The target is the DUF1376 domain-containing protein from Bartonella grahamii: MSGTDKMISEQRGGYITLLVCMYDKKAPIKEDFQTLARVCHCSQKKFAAIVEYLTQNNKLLQTDKGLWNARVEKELKEATWHKHREDKENVQ

The starting design is a 67-residue minibinder: DELEELAKELKKLADEFAKAFGDEDLAAEARLFISSVSKSRKDPKKKEIQIKEILKIFKKILKLVKQ

Here is the predicted structure of the unmutated complex.
């Protein structure tokens, strides 16, 4: 656990930023490193290093549609399904 | 301290997000980010901007979910 706590704040900020963008779009984020580096407030070179780090640590997926995350996909699918079920069950 | 106030708001919204979506990993990552920012005050303006962007998106998503 302590080894993973050595992630610097810039890497953590970039990771969270990507995750919330994925939740907002409800789809993978196009790998436009110029745009994404601007959103994450770092250089393109540093952003590419952050993406590589996150991918190697299984926190980020690089797909043909863009940057993605397995947990985000799971939660978006469950949230949609849970909302539909909850609406039916709560209409009593 | 504006950085500290932004970090407090981020923690609050991340906890609300975990409650709404069940994504405890995101809430944990937000808390780890806040801890890392607190341990290093390097480039505080950059960190403030990052937090503001994250908060903006969190608020947008939470508003839609709470409807």
């Amino acid at each position: 656990m302590s080894g993973t706590d050595k992630m610097i704040s810039e890497q953590r900020g970039g990771y969270i930023t990507l995750l919330v963008c994925m939740y907002d779009k409800k789809a993978p984020i196009k790998e436009d490193f110029q745009t994404l580096a601007r959103v994450c407030h770092c250089s393109q070179k540093k952003f590419a290093a952050i993406v590589e780090y996150l991918t190697q640590n299984n926190k980020l997926l690089q797909t043909d549609k863009g940057l993605w995350n397995a947990r985000v996909e799971k939660e978006l699918k469950e949230a949609t399904w849970h909302k539909h079920r909850e609406d039916k069950e709560n209409v009593q | 301290d504006e950085l500290e106030e932004l970090a407090k708001e981020l923690k609050k919204l991340a906890d609300e997000f975990a409650k709404a979506f069940g994504d405890e990993d995101l809430a944990a990552e937000a808390r780890l980010f806040i801890s890392s920012v607190s341990k290093s005050r390097k480039d505080p303006k950059k960190k403030e901007i990052q937090i503001k962007e994250i908060l903006k998106i969190f608020k947008k998503i939470l508003k839609l979910v709470k409807q």

The site is mostly helical. Target I16, L19, V20 and Y23 form a largely nonpolar patch, bordered by E10, R12, D24, H41 and R71. The binder covers it with three helices: the first meets target Y23, the second lies along R12 and I16, and the third runs from H41 to D24.

All structures and effects here are computed rather than measured. Each trial modifies the working design, meaning the best so far.

Trial 1. What is the predicted binding outcome of D25E+F58L?

Result: An improvement. In binder helix 2, the longer E25 keeps the salt bridge to target R71 and also packs against it. In helix 3, L58 touches target V20 as phenylalanine did. Binder G22 loses its backbone hydrogen bond to R71. Both substitutions carry forward, though neither can be credited alone.

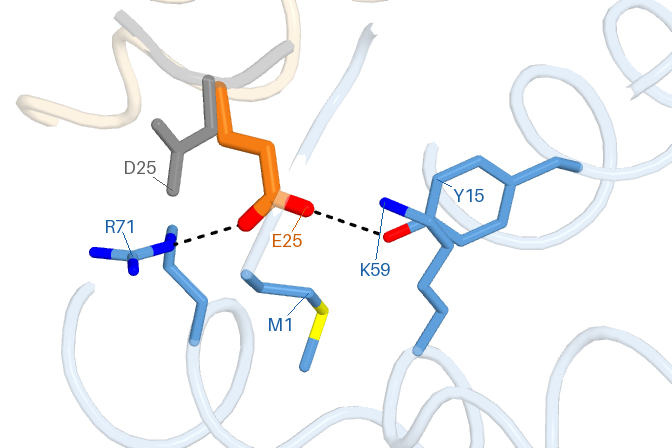
D25E near target Y15, K59 and R71, with the old side chain gray, the new one orange and target residues blue. These views use one predicted model apiece and draw its polar contacts as dashes; some don't hold up in repeat predictions, and the text doesn't count them.

Trial 2. Does A30V+S35R+S36E+L64E raise, lower or preserve predicted binding?

Result: It raises it. In helix 2, V30 rests against target I16, which alanine only grazed, and E36 adds a salt bridge to target R12, while R35 makes no lasting contact. In helix 3, E64 pairs with target K26 despite the like charge of target D24 nearby. Fuller packing and new charge pairs may both help. All four are kept.

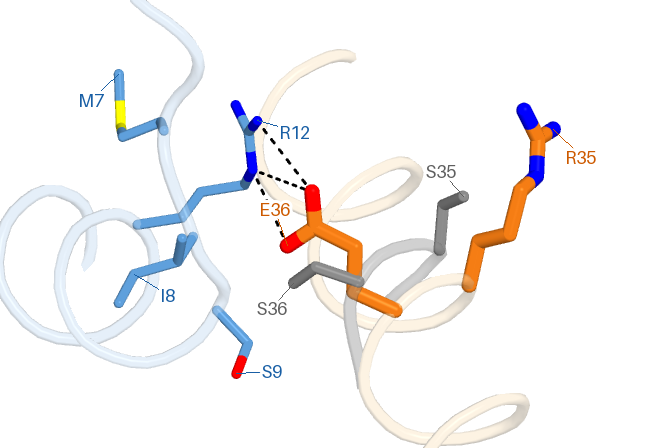
S36E and S35R beside target S9 and R12.

Trial 3. For modelled binding, is F21Y an upgrade or a downgrade?

Result: Neither; a sideways move. This helix 1 ring still meets target Y23 and A79, and now reaches L76, but the wider contact brings no clear gain. The working design keeps F21.

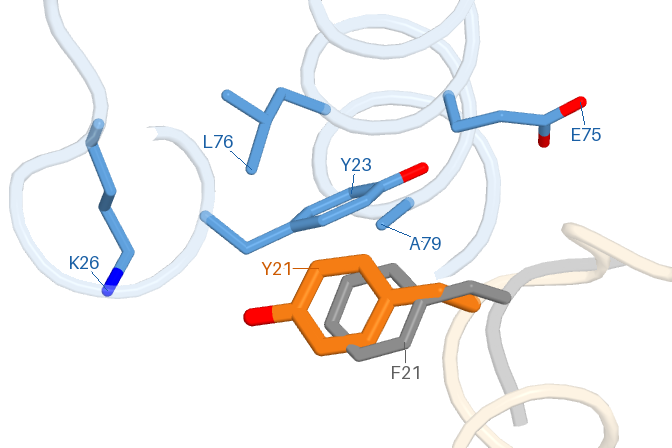
F21Y among target Y23, L76 and A79.

Trial 4. What does F21D+G22Q+F33N do to predicted binding?

Result: It impairs it severely, and the variant cannot be placed reliably on the target. Binder F21 had covered target Y23 and A79, while F33 in helix 2 lay over target S9, R12, G13 and I16. Trading both rings for small polar groups probably strips away packing, although replacing the loop glycine could also hurt. The set is dropped.

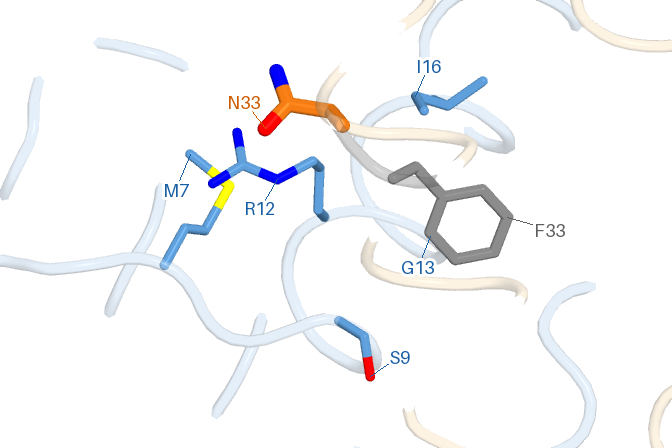
F33N laid onto the earlier design's pose, near target R12, G13 and I16.

Trial 5. Should you expect E53T to leave binding intact, or change it?

Result: Expect a change for the better. In helix 3, E53 only brushed target V39, whereas T53 hydrogen-bonds to target H41, and binder Q50 gains packing on that histidine. A short hydroxyl side chain seems to suit this target loop better than a long acid. T53 joins the working design.

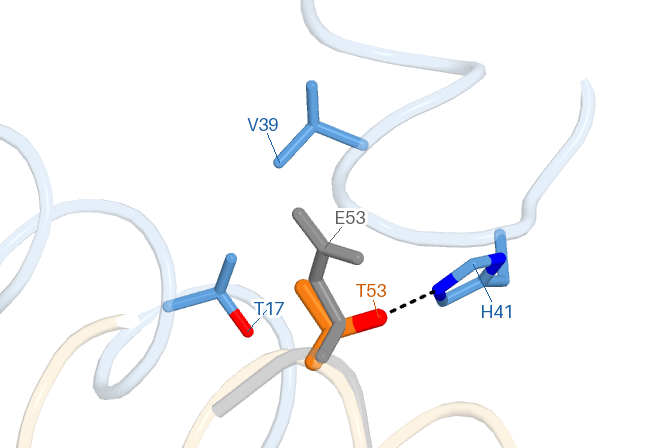
E53T with target T17, V39 and H41.

Trial 6. Suppose you only accept variants predicted to improve binding. Does F21Y qualify now?

Result: It doesn't; predicted binding is flat. With T53 in place, tyrosine again adds target L76 to the ring's contacts without evident benefit. F21 stays.

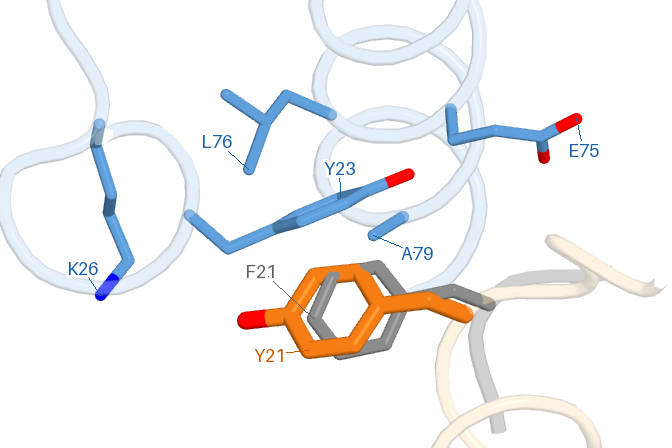
F21Y beside target Y23, E75, L76 and A79.

Trial 7. What is the computed binding outcome of A20I+F21Y+Q50V?

Result: An improvement. Binder I20, like the alanine before it, has no steady partner on the target. Y21 adds target L76, and V50 takes over glutamine's packing on target H41. Since F21Y alone makes little difference, the gain probably involves I20, V50 or the combination, but the contacts don't settle which. All three carry forward.

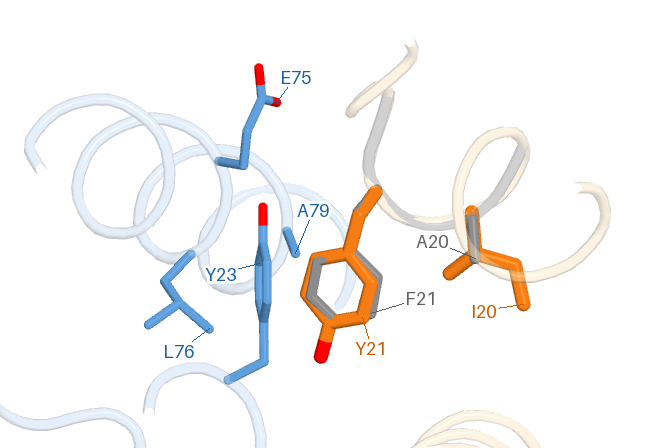
F21Y and A20I with target Y23, L76 and A79.

Trial 8. Does E29Q+F33Y+I49A raise, lower or preserve modelled binding?

Result: It lowers it sharply, leaving no trustworthy model of the complex. The substitutions remove the helix 2 charge that paired with target R12, add a hydroxyl to the ring lying on target G13, and shorten a side chain that touched target H41. Any of these might contribute, and none is kept.

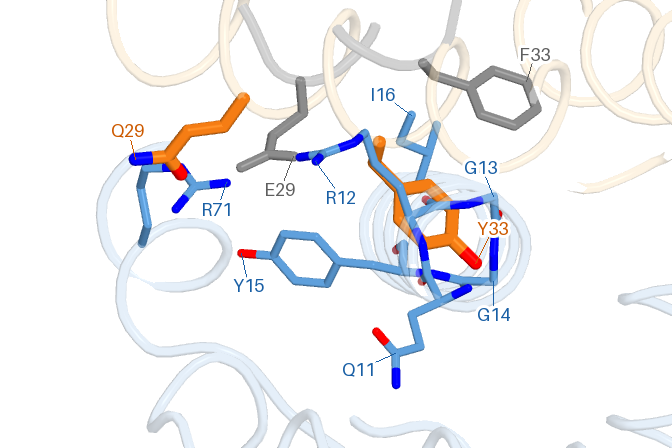
F33Y and E29Q laid onto the earlier design's pose, near target R12, G13, Y15 and I16.

Trial 9. Is R41K+K46H a predicted upgrade or downgrade for binding?

Result: Neither. Binder position 41 sits in a loop and engages the target with neither side chain. In helix 3, H46 gives up lysine's salt bridge to target E10 and only skims E10 and H41, suggesting that this bridge adds little. The working design stands.

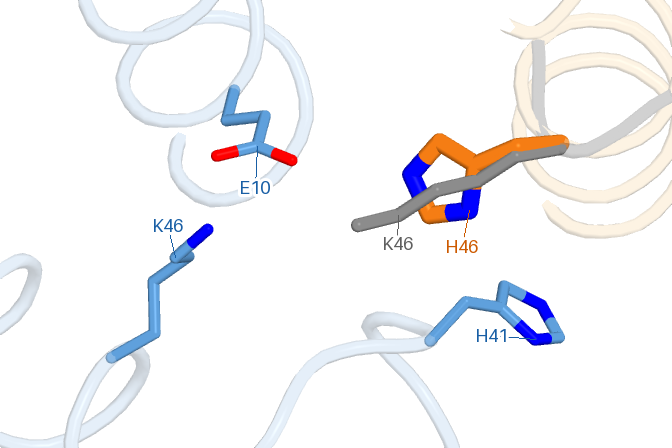
Binder K46H with target E10, H41 and the target's own K46.

Trial 10. What does E29V do to computed binding?

Result: It impairs it greatly, and the binder's placement becomes uncertain. E29 had formed a salt bridge with target R12 while lying against Y15 and I16. Valine is shorter, offers arginine no polar partner and is less suited to a helix, all plausible reasons for the loss. E29 stays.

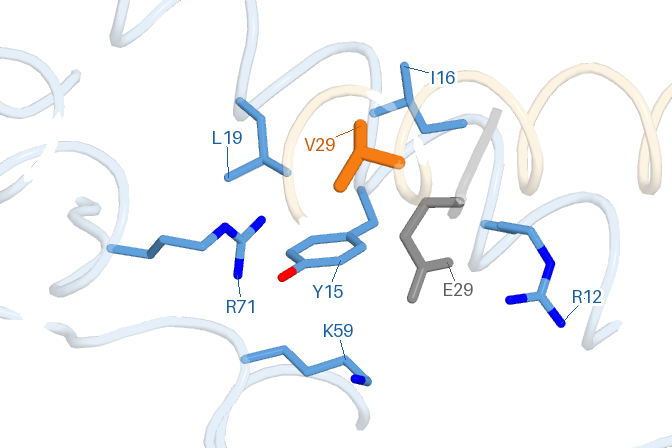
E29V laid onto the earlier design's pose, beside target R12, Y15 and I16.

Trial 11. Should you expect Y21N+E25D+F33M+E64I to leave binding intact, or change it?

Result: Expect it to be much worse, with no dependable bound arrangement. The binder loses the rings that met target Y23 and G13, shortens the acid beside target R71 and removes the one paired with target K26. Lost aromatic packing is a likely cause, but it is not isolated. The variant is set aside.

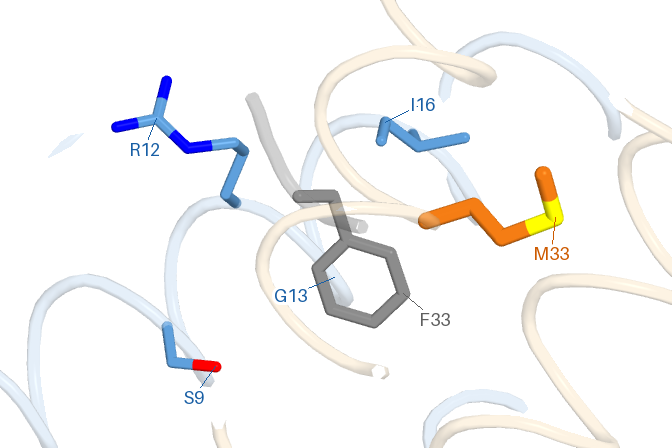
F33M laid onto the earlier design's pose, with target S9, R12, G13 and I16.

Trial 12. If only a predicted gain in binding will do, does I54M qualify?

Result: It doesn't; predicted binding falls steeply. In helix 3, I54 nestles against target I16, T17 and V20, whereas M54 meets G13 and I16. Binder I49 and V50 come off target H41, and the salt bridge to target E10 breaks. New contacts from binder F17, Y21 and T53 don't compensate. The longer side chain may shift how the helix sits. I54 stays.

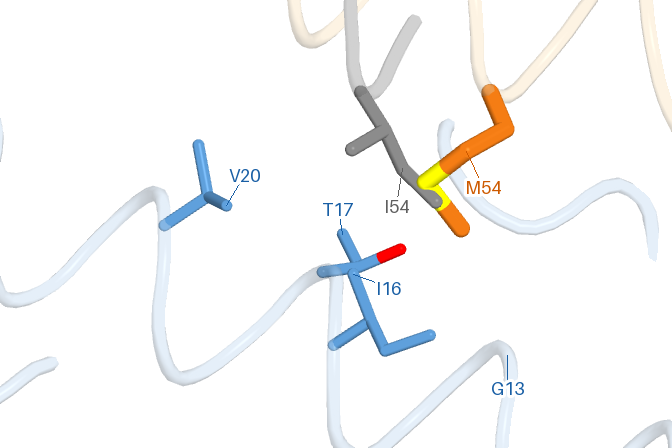
I54M among target G13, I16, T17 and V20.

Trial 13. What is the predicted binding outcome of E29Q?

Result: No meaningful shift. Q29 keeps the packing on target Y15 and I16 and replaces the salt bridge to R12 with a hydrogen bond, while binder E25 loses its bridge to target R71. Set beside E29V, this suggests that length and polarity matter more here than charge. It also points to F33Y, I49A or the combination as the trouble in trial 8. E29 is retained.

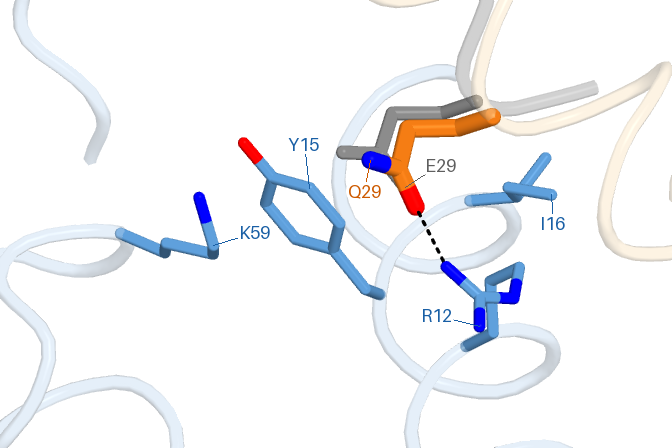
E29Q beside target R12, Y15, I16 and K59.

Trial 14. Does L32I+K46H+I57L raise, lower or preserve computed binding?

Result: It preserves it. Binder I32 still leans on target R12, and H46 trades the salt bridge to target E10 for packing on H41. Binder L57 keeps target V20 but loses D24, and binder I54 slips off V20. These small rearrangements appear tolerated, but none is adopted.

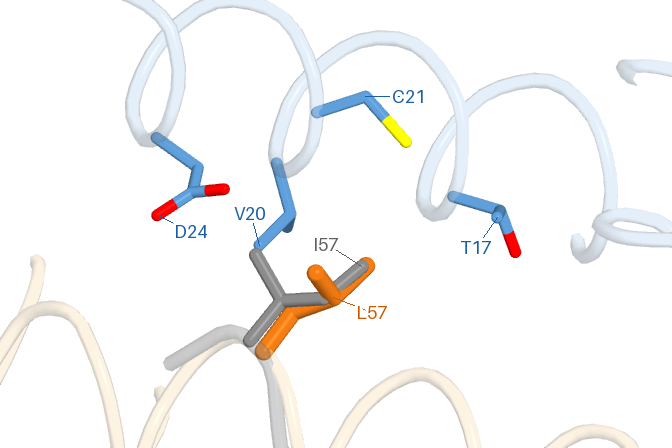
I57L near target T17, V20, C21 and D24.

Trial 15. For predicted binding, is K46H alone an upgrade or a downgrade?

Result: Neither; a sideways move. Histidine hydrogen-bonds to the backbone of target H41 in place of lysine's salt bridge to target E10. Its contacts differ across the variants carrying it while the outcome holds, suggesting a forgiving position. The binder keeps K46.

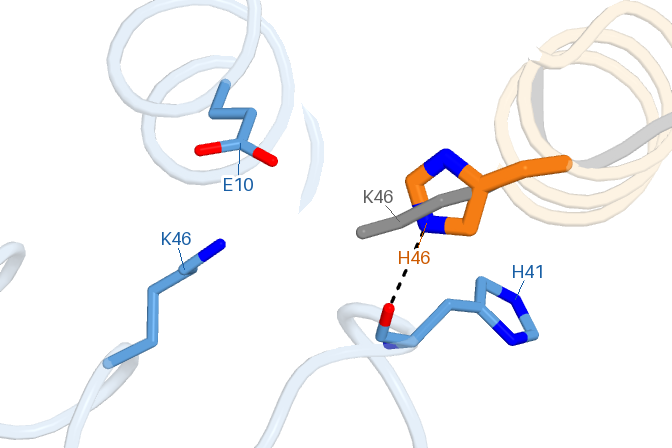
Binder K46H near target E10 and H41.

Trial 16. What does F17A+E29L+L32I+I61V do to modelled binding?

Result: It impairs it badly, and no reliable complex emerges. Binder F17 and I61 both touched target Y23, so shrinking them probably uncovers that ring. Binder L29 cannot hydrogen-bond to target R12, echoing E29V. L32I, tolerated in trial 14, is a less likely cause. All four are discarded.

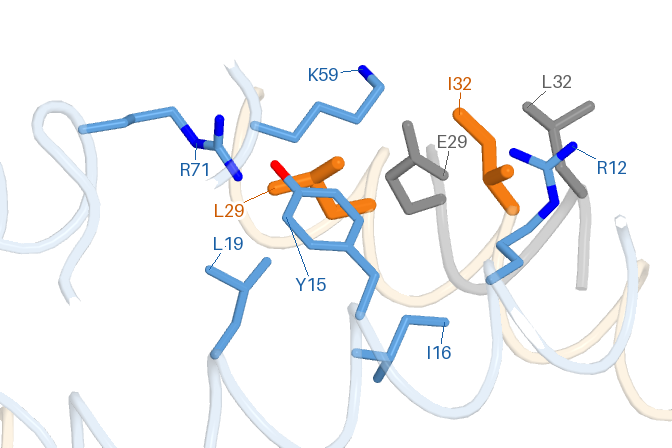
E29L and L32I laid onto the earlier design's pose, near target R12, Y15 and I16.

Trial 17. Should you expect F17H+V30A+L32I to leave binding intact, or change it?

Result: Expect a large change for the worse, with the binder's position left in doubt. H17 puts a smaller, more polar ring where phenylalanine met target Y23, and A30 removes the bulk that reached target I16. These seem likelier causes than L32I beside target R12, though none is tested alone. The working design is unchanged.

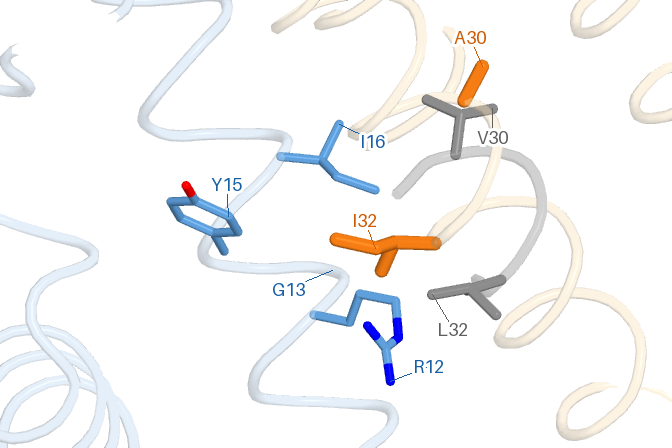
L32I and V30A laid onto the earlier design's pose, with target R12, G13, Y15 and I16.

The best design overall comes from trial 7 and is predicted to bind far better than the start, with a confidently modelled interface. It carries A20I+F21Y+D25E+A30V+S35R+S36E+Q50V+E53T+F58L+L64E.

Its sequence is: DELEELAKELKKLADEFAKIYGDEELAAEVRLFIREVSKSRKDPKKKEIVIKTILKILKKILKEVKQ

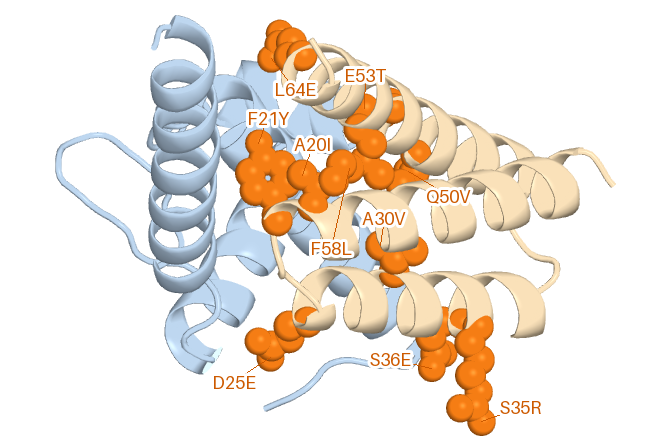
The whole final complex, with the target pale blue, the binder pale orange and side chains that differ from the start as orange spheres.

What, then, does this target want from a binder? The predictions favor a closely fitted nonpolar center: binder L26, V30, F33 and I54 around target I16, binder I57 and L58 on target V20, and binder F17, I61 and either phenylalanine or tyrosine at 21 around target Y23.

Around that center, they favor a long polar side chain at binder position 29, glutamate or glutamine, to meet target R12, and threonine at 53 to hydrogen-bond with target H41. Binder acids D23 and E25 face target R71, and binder E64 and K60 pair with target K26 and D24, respectively. Not every salt bridge seems needed: binder position 46 accepts histidine, and the bridge from binder E36 is absent from the final model.

The clearest things to avoid, each predicted to be very costly alone, are valine at 29 and methionine at 54. The predictions also disfavor every variant that replaces binder F17 or F33, or puts a small polar residue at 21, although that evidence comes only from combined substitutions.